Side chains at the interface of a nanobody with RuvC

The target is RuvC, a crossover junction endodeoxyribonuclease from the Patescibacteria group: MKMISIDPGYERLGLAVISKDKGKKEELVFSECFKTSAKLPHNERLTLIGDRIKEVIKKYKPELLATEKLFFSGNQKTAMLVAEARGVILYAGSSSGLPIFEYTPNEVKIAITGYGRSEKRQMIDMVKKLIVVDCKKSSDDEFDAIAIGLTHFAIQR

The starting binder is a nanobody of 120 residues: EVQLLESGGGEVQPGGSLRLSCAASGFTVSDYGMSWYRQAPGKQREWVSVILDSGDTFYAESVKGRFTISRDNAKNTLYLQMSSLRAEDTAVYYCARRNIYGPEGLDLSWGQGTLVTVKP

Structure prediction before any mutation:
């Protein structure tokens, strides 16, 4: 089974395609930190995000999409931009016929590290133990997307 | 062999209370992070609460202030005290233990589940 997991973001969006066969460890098929130019109009950046997600879905044919629920805190303008990008993520997955699964940041942290107060580095270190990743080229956003996918396979049977 | 057996589910009215129990065997409850998850009909399984080996507790925002996770180490049993129950709390509730890195990757050990029904 293959799935696509997406860490919502406007400036930077983490994508991962993960496969898991029964009785075997998860395997990373694809990961990417997708960025758009800050010089582009807002609607064009959202279009590029949506188009990229649909391209990845078409290429890898995942059976579901998992993403993170927004937890509202901090900068309100940034939160709004991420919420709009998340709307594009949900549309792209749903319009491609994929069931959508959502996880809170705490669900992901607890599943990956076993600690509700774990920090980003602890989560990244644990992801590296759980799945083979090309560490030299992977960004934090890619690790976040991978963590969401691993959480999905751990929780949903 | 690890076994988790949930009990205490049933029908309640809105505003009511229930206490769920999870009897554990094959391991010591206090040595692991222990969690409650739930799954309503047609929905994904979702995390409810965790008690860590340290004793620290965490809750999903939807249940914070209404549910309390605890354990009794002498009885090797995990509990979930639920109060102020709402219709949206209707689900099968599962006890889970987080395994420490198995050959199959990240894994949880699950119980069979116990049904909680909050009448509309």
């Amino acid at each position: 089974m293959k799935m696509i997991s997406i860490d919502p973001g406007y400036e930077r969006l983490g994508l991962a395609v993960i496969s898991k066969d029964k009785g075997k460890k998860e395997e990373l098929v694809f990961s990417e930190c997708f960025k758009t130019s800050a010089k582009l109009p807002h609607n064009e950046r959202l279009t590029l995000i949506g188009d990229r997600i649909k391209e990845v879905i078409k290429k890898y044919k995942p059976e579901l999409l998992a993403t993170e629920k927004l937890f509202f805190s901090g900068n309100q303008k940034t939160a709004m931009l991420v919420a709009e990008a998340r709307g594009v993520i949900l549309y792209a997955g749903s319009s491609s016929g994929l069931p959508i699964f959502e996880y809170t940041p705490n669900e992901v942290k607890i599943a990956i590290t076993g600690y509700g107060r774990s920090e980003k580095r602890q989560m990244i270190d644990m992801v590296k133990k759980l799945i083979v990743v090309d560490c030299k080229k992977s960004s934090d956003d890619e690790f976040d997307a991978i963590a969401i996918g691993l959480t999905h396979f751990a929780i949903q049977r | 062999e690890v076994q988790l057996l949930e009990s205490g589910g049933g029908e309640v009215q809105p505003g009511g209370s229930l206490r769920l129990s999870c009897a554990a065997s094959g391991f010591t409850v206090s040595d692991y992070g222990m969690s409650w998850y739930r799954q309503a009909p047609g929905k994904q399984r979702e995390w409810v609460s965790v008690i860590l080996d340290s004793g620290d507790t965490f809750y999903a925002e939807s249940v914070k202030g209404r549910f309390t996770i605890s354990r009794d180490n002498a009885k090797n049993t995990l509990y979930l005290q639920m109060s102020s129950l709402r219709a949206e709390d209707t689900a099968v509730y599962y006890c889970a233990r987080r395994n420490i890195y198995g050959p199959e990757g990240l894994d949880l050990s699950w119980g069979q589940g116990t049904l909680v029904t909050v009448k509309p």

The site spans several target helices and the neighbouring strands and loops. The binder's CDR3 loop meets a hydrophobic patch formed by target I112, M126, L130 and A154. CDR2 lies against target I110 and the loop from Y115 to R117, while the framework rests on target residues including F101, E107 and I155. Numbering is sequential along each chain and follows no antibody scheme. All structures and outcomes here are computed rather than measured, so real binding may differ.

Round 1 applies G105R/L106Y to CDR3 of the starting binder, our initial working design. Binder G105 only grazes target K25 and E26, whereas binder L106 sits against target I112, L130 and A154. Predicted affinity decreases sharply. The variant cannot be placed reliably on the target, so there are no new contacts to read. Both replacements add bulk, which may crowd the loop, but their effects cannot be separated.

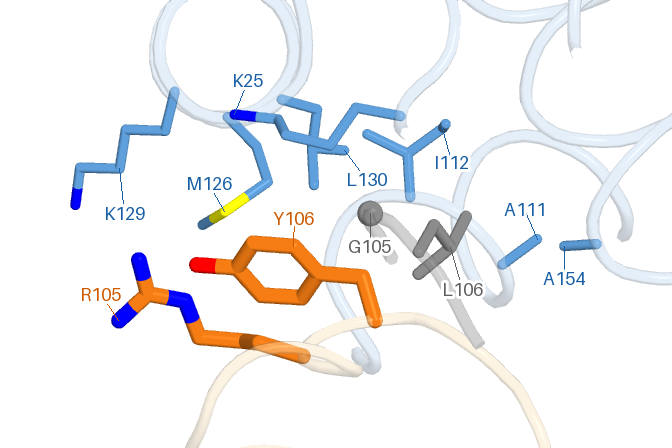
G105R/L106Y is laid onto the earlier pose near target K25, I112, L130 and A154, with old side chains gray, new ones orange and target residues blue. Throughout, dashed lines are the polar contacts of just the one model drawn; the text follows the consensus of the predictions, so the two can differ.

Round 2 tries G105F/L106I on the same glycine and leucine. This variant ranks far worse than the working design, and its position on the target is uncertain. Both new side chains are nonpolar, which suggests that hydrophobicity alone is not enough here and that shape matters too.

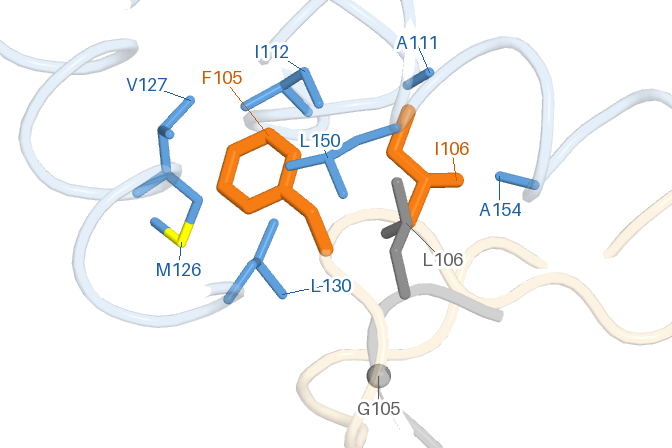
G105F/L106I is laid onto the earlier pose beside target I112, M126, L130 and A154.

Round 3 makes the single replacement G105Q, at the glycine that skims target K25 and E26. Predicted affinity decreases, and no dependable binding geometry emerges. Glycine fits tight spaces and adopts backbone angles that other residues resist, so it may serve the shape of CDR3 despite touching so little.

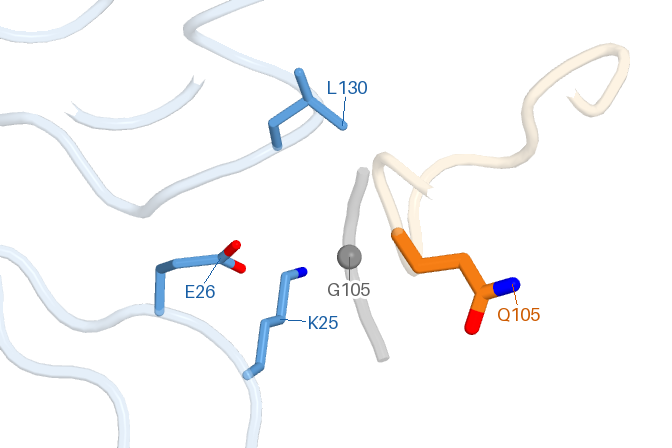
G105Q is shown with target K25, E26 and L130.

In round 4, L106R replaces the leucine resting on target I112, L130 and A154. The result ranks far worse, and the starting binder remains the working design. The modelled complex is too uncertain to inspect, but burying a long, charged side chain among nonpolar ones is probably costly.

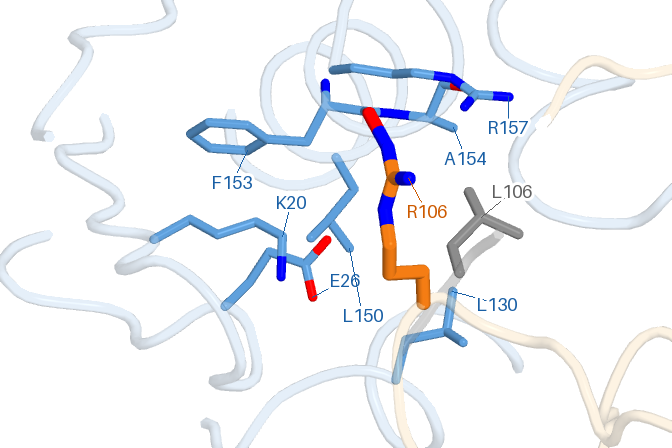
L106R is shown with target E26, L130, L150 and A154.

Round 5 moves to CDR2 with F58D, where the phenylalanine lies against target G116 and R117. Predicted affinity increases, and F58D enters the working design. The aspartate forms a salt bridge with target R117, although binder V50 loses its contact with target I110. Pairing the arginine with an opposite charge appears to be worth more than covering it with a ring.

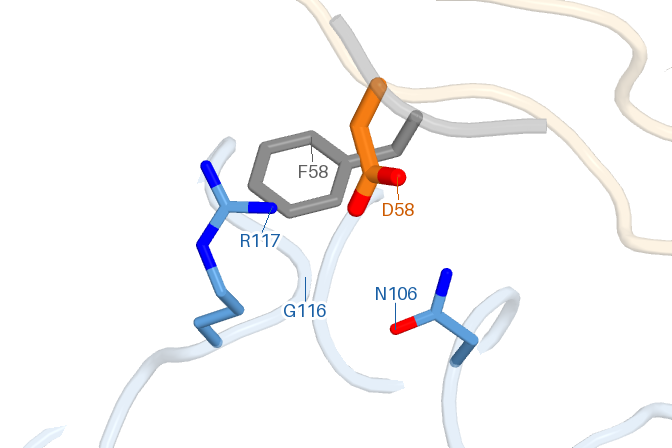
F58D is shown with target N106, G116 and R117.

Round 6 tests L108I in CDR3, at a leucine that only just reaches target A154. The ranking is essentially unchanged, so the leucine stays. Isoleucine sits more fully against target A154, but rearranging a side chain of the same size seems to gain little.

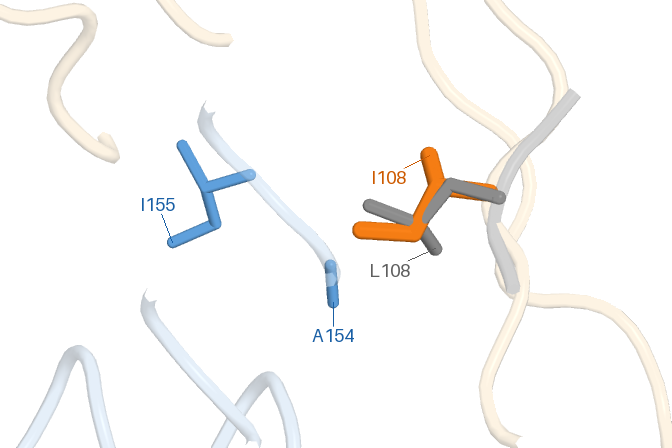
L108I is shown with target A154 and I155.

Round 7 combines L106I/L108K, changing both the leucine on target I112, L130 and A154 and the leucine at the edge of A154. There is a large decrease in predicted affinity, with no trustworthy placement of the binder. Lysine may bring charge too close to a nonpolar surface, and isoleucine, branched next to the backbone, may fit the patch poorly. Either could be responsible.

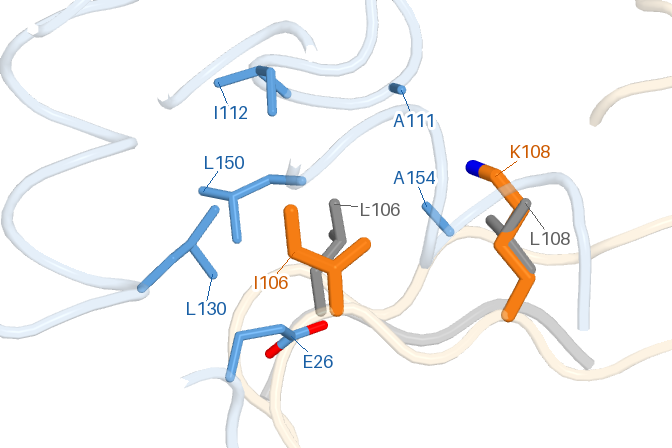
L106I/L108K is shown with target A111, I112, L130 and A154.

Round 8 makes L108F, again at the leucine in marginal contact with target A154. The variant ranks far better and becomes the working design. Phenylalanine lies across both A111 and A154 of the target. Alanines are small and leave room above a helix surface, which a broad ring probably fills better than leucine or isoleucine can.

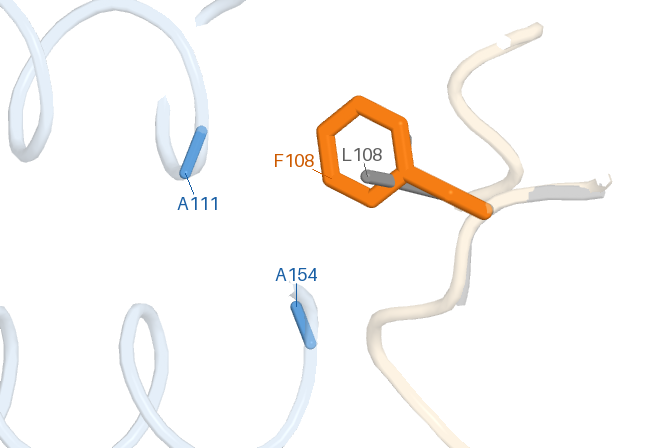
L108F is shown with target A111 and A154.

Round 9 introduces G105Y/D107E. The glycine lightly brushes target K25 and E26, and the aspartate makes a salt bridge with target R157. Predicted affinity decreases. The tyrosine scarcely reaches target K25 and L130, and the glutamate finds no stable partner. Binder E104 also loses its backbone hydrogen bond to target K20 and its contact with target G23. The loop may have shifted, though neither replacement can be singled out.

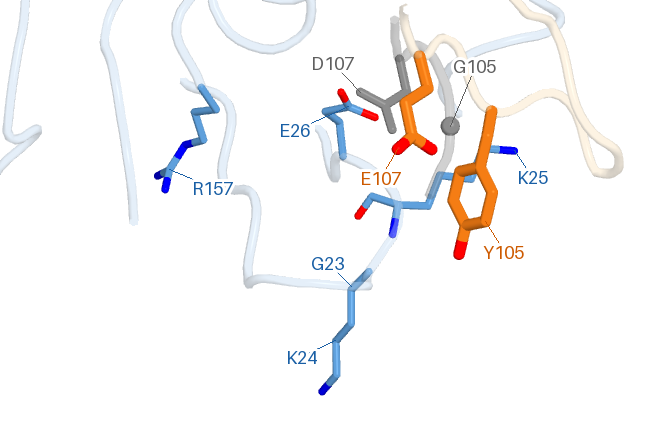
G105Y/D107E is shown with target G23, K25, E26 and R157.

Round 10 brings L106N, at a leucine that now rests on target L130 and A154. It ranks much worse. The asparagine keeps only the contact with target L130, while elsewhere binder D58 gains a hydrogen bond to the target's own N106. Asparagine is close to leucine in size, so the likely cost, as with arginine, is a polar group in a hydrophobic patch.

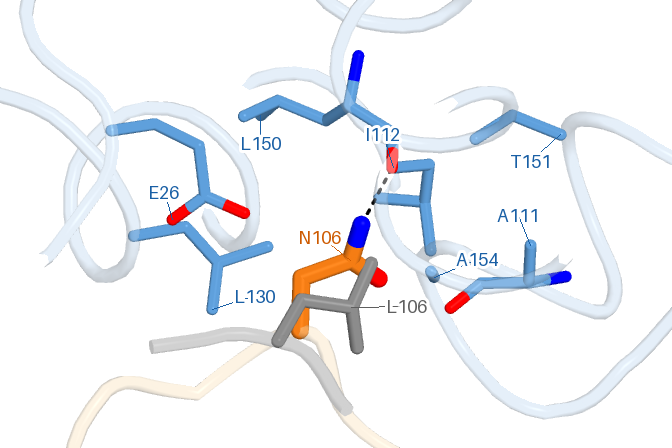
L106N is shown with target I112, L130, L150 and A154.

Round 11 applies R98E/I100M in CDR3. Binder R98 hydrogen bonds to the backbone of target A111 and I112 and lies along T113 and G114, while binder I100 hardly meets target M126 and L130. Predicted affinity decreases steeply. The glutamate only grazes target I110, A111 and G114, and the methionine holds no lasting contact. Backbone carbonyls at the end of a helix suit a positive hydrogen bond donor, so glutamate is a plausible mismatch, though I100M may contribute.

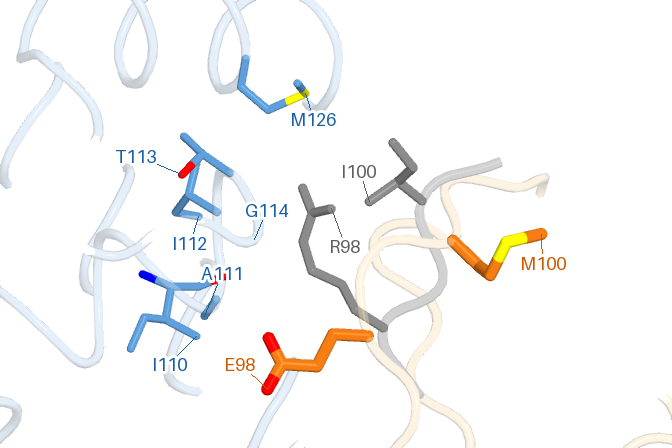
R98E/I100M is shown with target A111, I112, G114 and M126.

With R98T, round 12 changes only that arginine, which engages target A111 through G114. The design ranks worse. Threonine makes no persistent contact with the target. It can donate a hydrogen bond, but it is presumably too short to reach the backbone that arginine does.

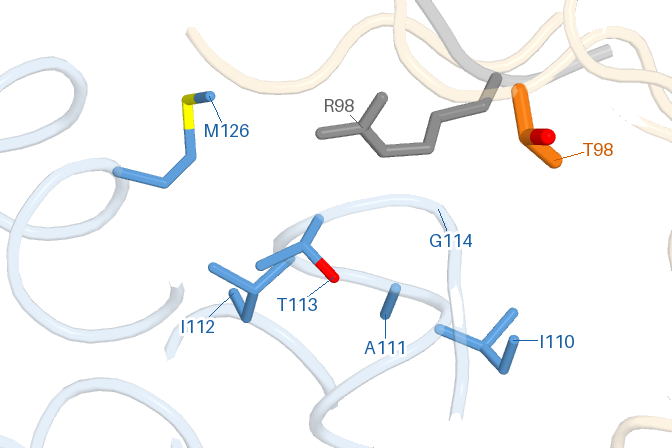
R98T is shown with target A111, I112, T113 and G114.

Round 13 pairs L52Y/D107S. Binder L52 in CDR2 leans on target Y115, and binder D107 has its salt bridge with target R157. Predicted affinity increases, and both replacements are carried forward. The tyrosine keeps the contact with target Y115 and adds a hydrogen bond to the backbone of target G116, while the serine has no steady partner. The added bond may outweigh the lost salt bridge, but neither replacement is tested alone, so the gain belongs to the pair.

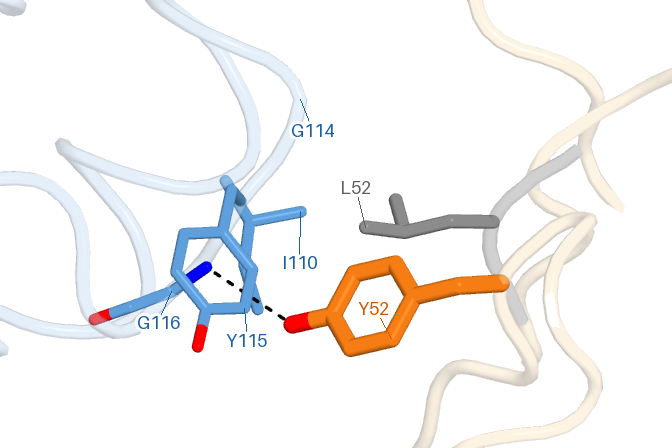
L52Y is shown with target G114, Y115 and G116.

Round 14 makes G33N in CDR1, at a glycine with no regular target contact. Predicted affinity stays about level, and the working design keeps its glycine. The asparagine does form a hydrogen bond to the backbone of target G114, so the contacts alone do not explain the outcome. Perhaps the bond only repays the cost of removing water from the amide.

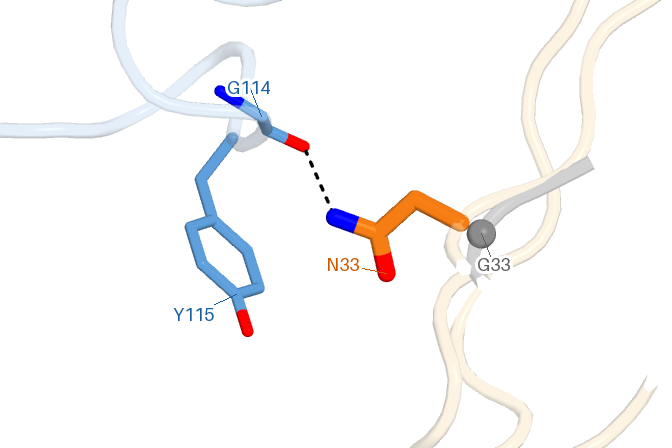
G33N is shown with target G114 and Y115.

Round 15 tests D58Y/G105R, replacing the aspartate paired with target R117 and the glycine skirting target K25 and E26. The variant ranks far worse and is set aside. Tyrosine lies against target R117 without a salt bridge, and arginine makes only glancing contact with target K129 and L130. Binder Y52 gains packing and a hydrogen bond at the backbone of target G114, but binder E104 lets go of target K20 and G23. That same loss accompanied G105Y/D107E, so a disturbed CDR3 and the missing charge pair may both contribute.

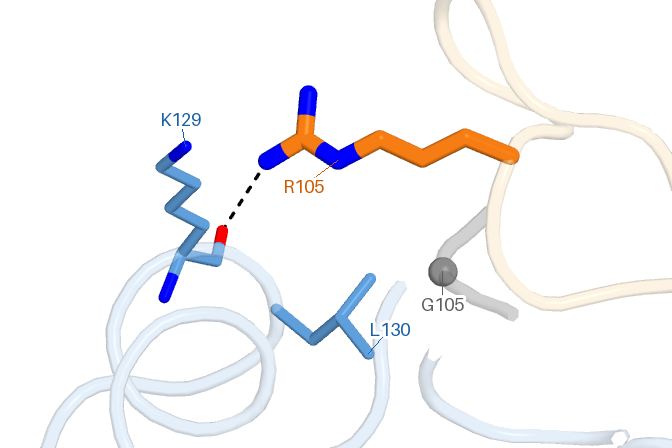
G105R is shown near target K129 and L130, with the old binder laid onto the new pose.

The best design overall is the one from round 13, which carries L52Y/F58D/D107S/L108F. It ranks far better than the start, and its interface is predicted with confidence.

Its sequence is: EVQLLESGGGEVQPGGSLRLSCAASGFTVSDYGMSWYRQAPGKQREWVSVIYDSGDTDYAESVKGRFTISRDNAKNTLYLQMSSLRAEDTAVYYCARRNIYGPEGLSFSWGQGTLVTVKP

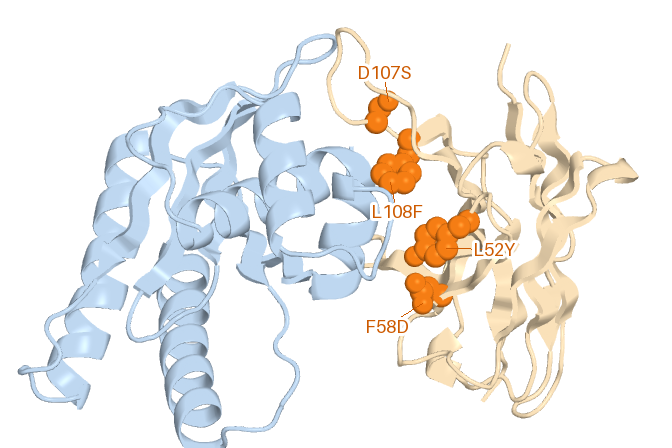
The whole final complex shows the target in pale blue and the binder in pale orange, with the side chains of L52Y/F58D/D107S/L108F as orange spheres.

The predictions favor a binder that covers target A111, I112, L130 and A154 with well-fitting nonpolar side chains: leucine at binder position 106 and phenylalanine at 108. Beside this core, they favor arginine at binder position 98 to reach the target backbone, and aspartate at 58 to pair with target R117. Tyrosine at binder position 52, favored together with serine at 107, supplies a ring for target Y115 and a hydrogen bond for G116. The framework, never varied here, completes the modelled interface, with binder Y37, R45 and W110 on target I155, binder Q44 on target F101 and E102, and binder W47 on target N106, E107 and I110.

The predictions also favor keeping glycine at binder position 105, next to the E104 backbone that bonds to target K20, since every variant with a side chain there ranks worse. They argue against polar or charged residues at binder position 106 and against shortening the arginine at 98. Isoleucine or tyrosine at binder position 106, lysine at 108, glutamate at 98 and tyrosine at 58 also look unfavorable, though each is seen only alongside another replacement.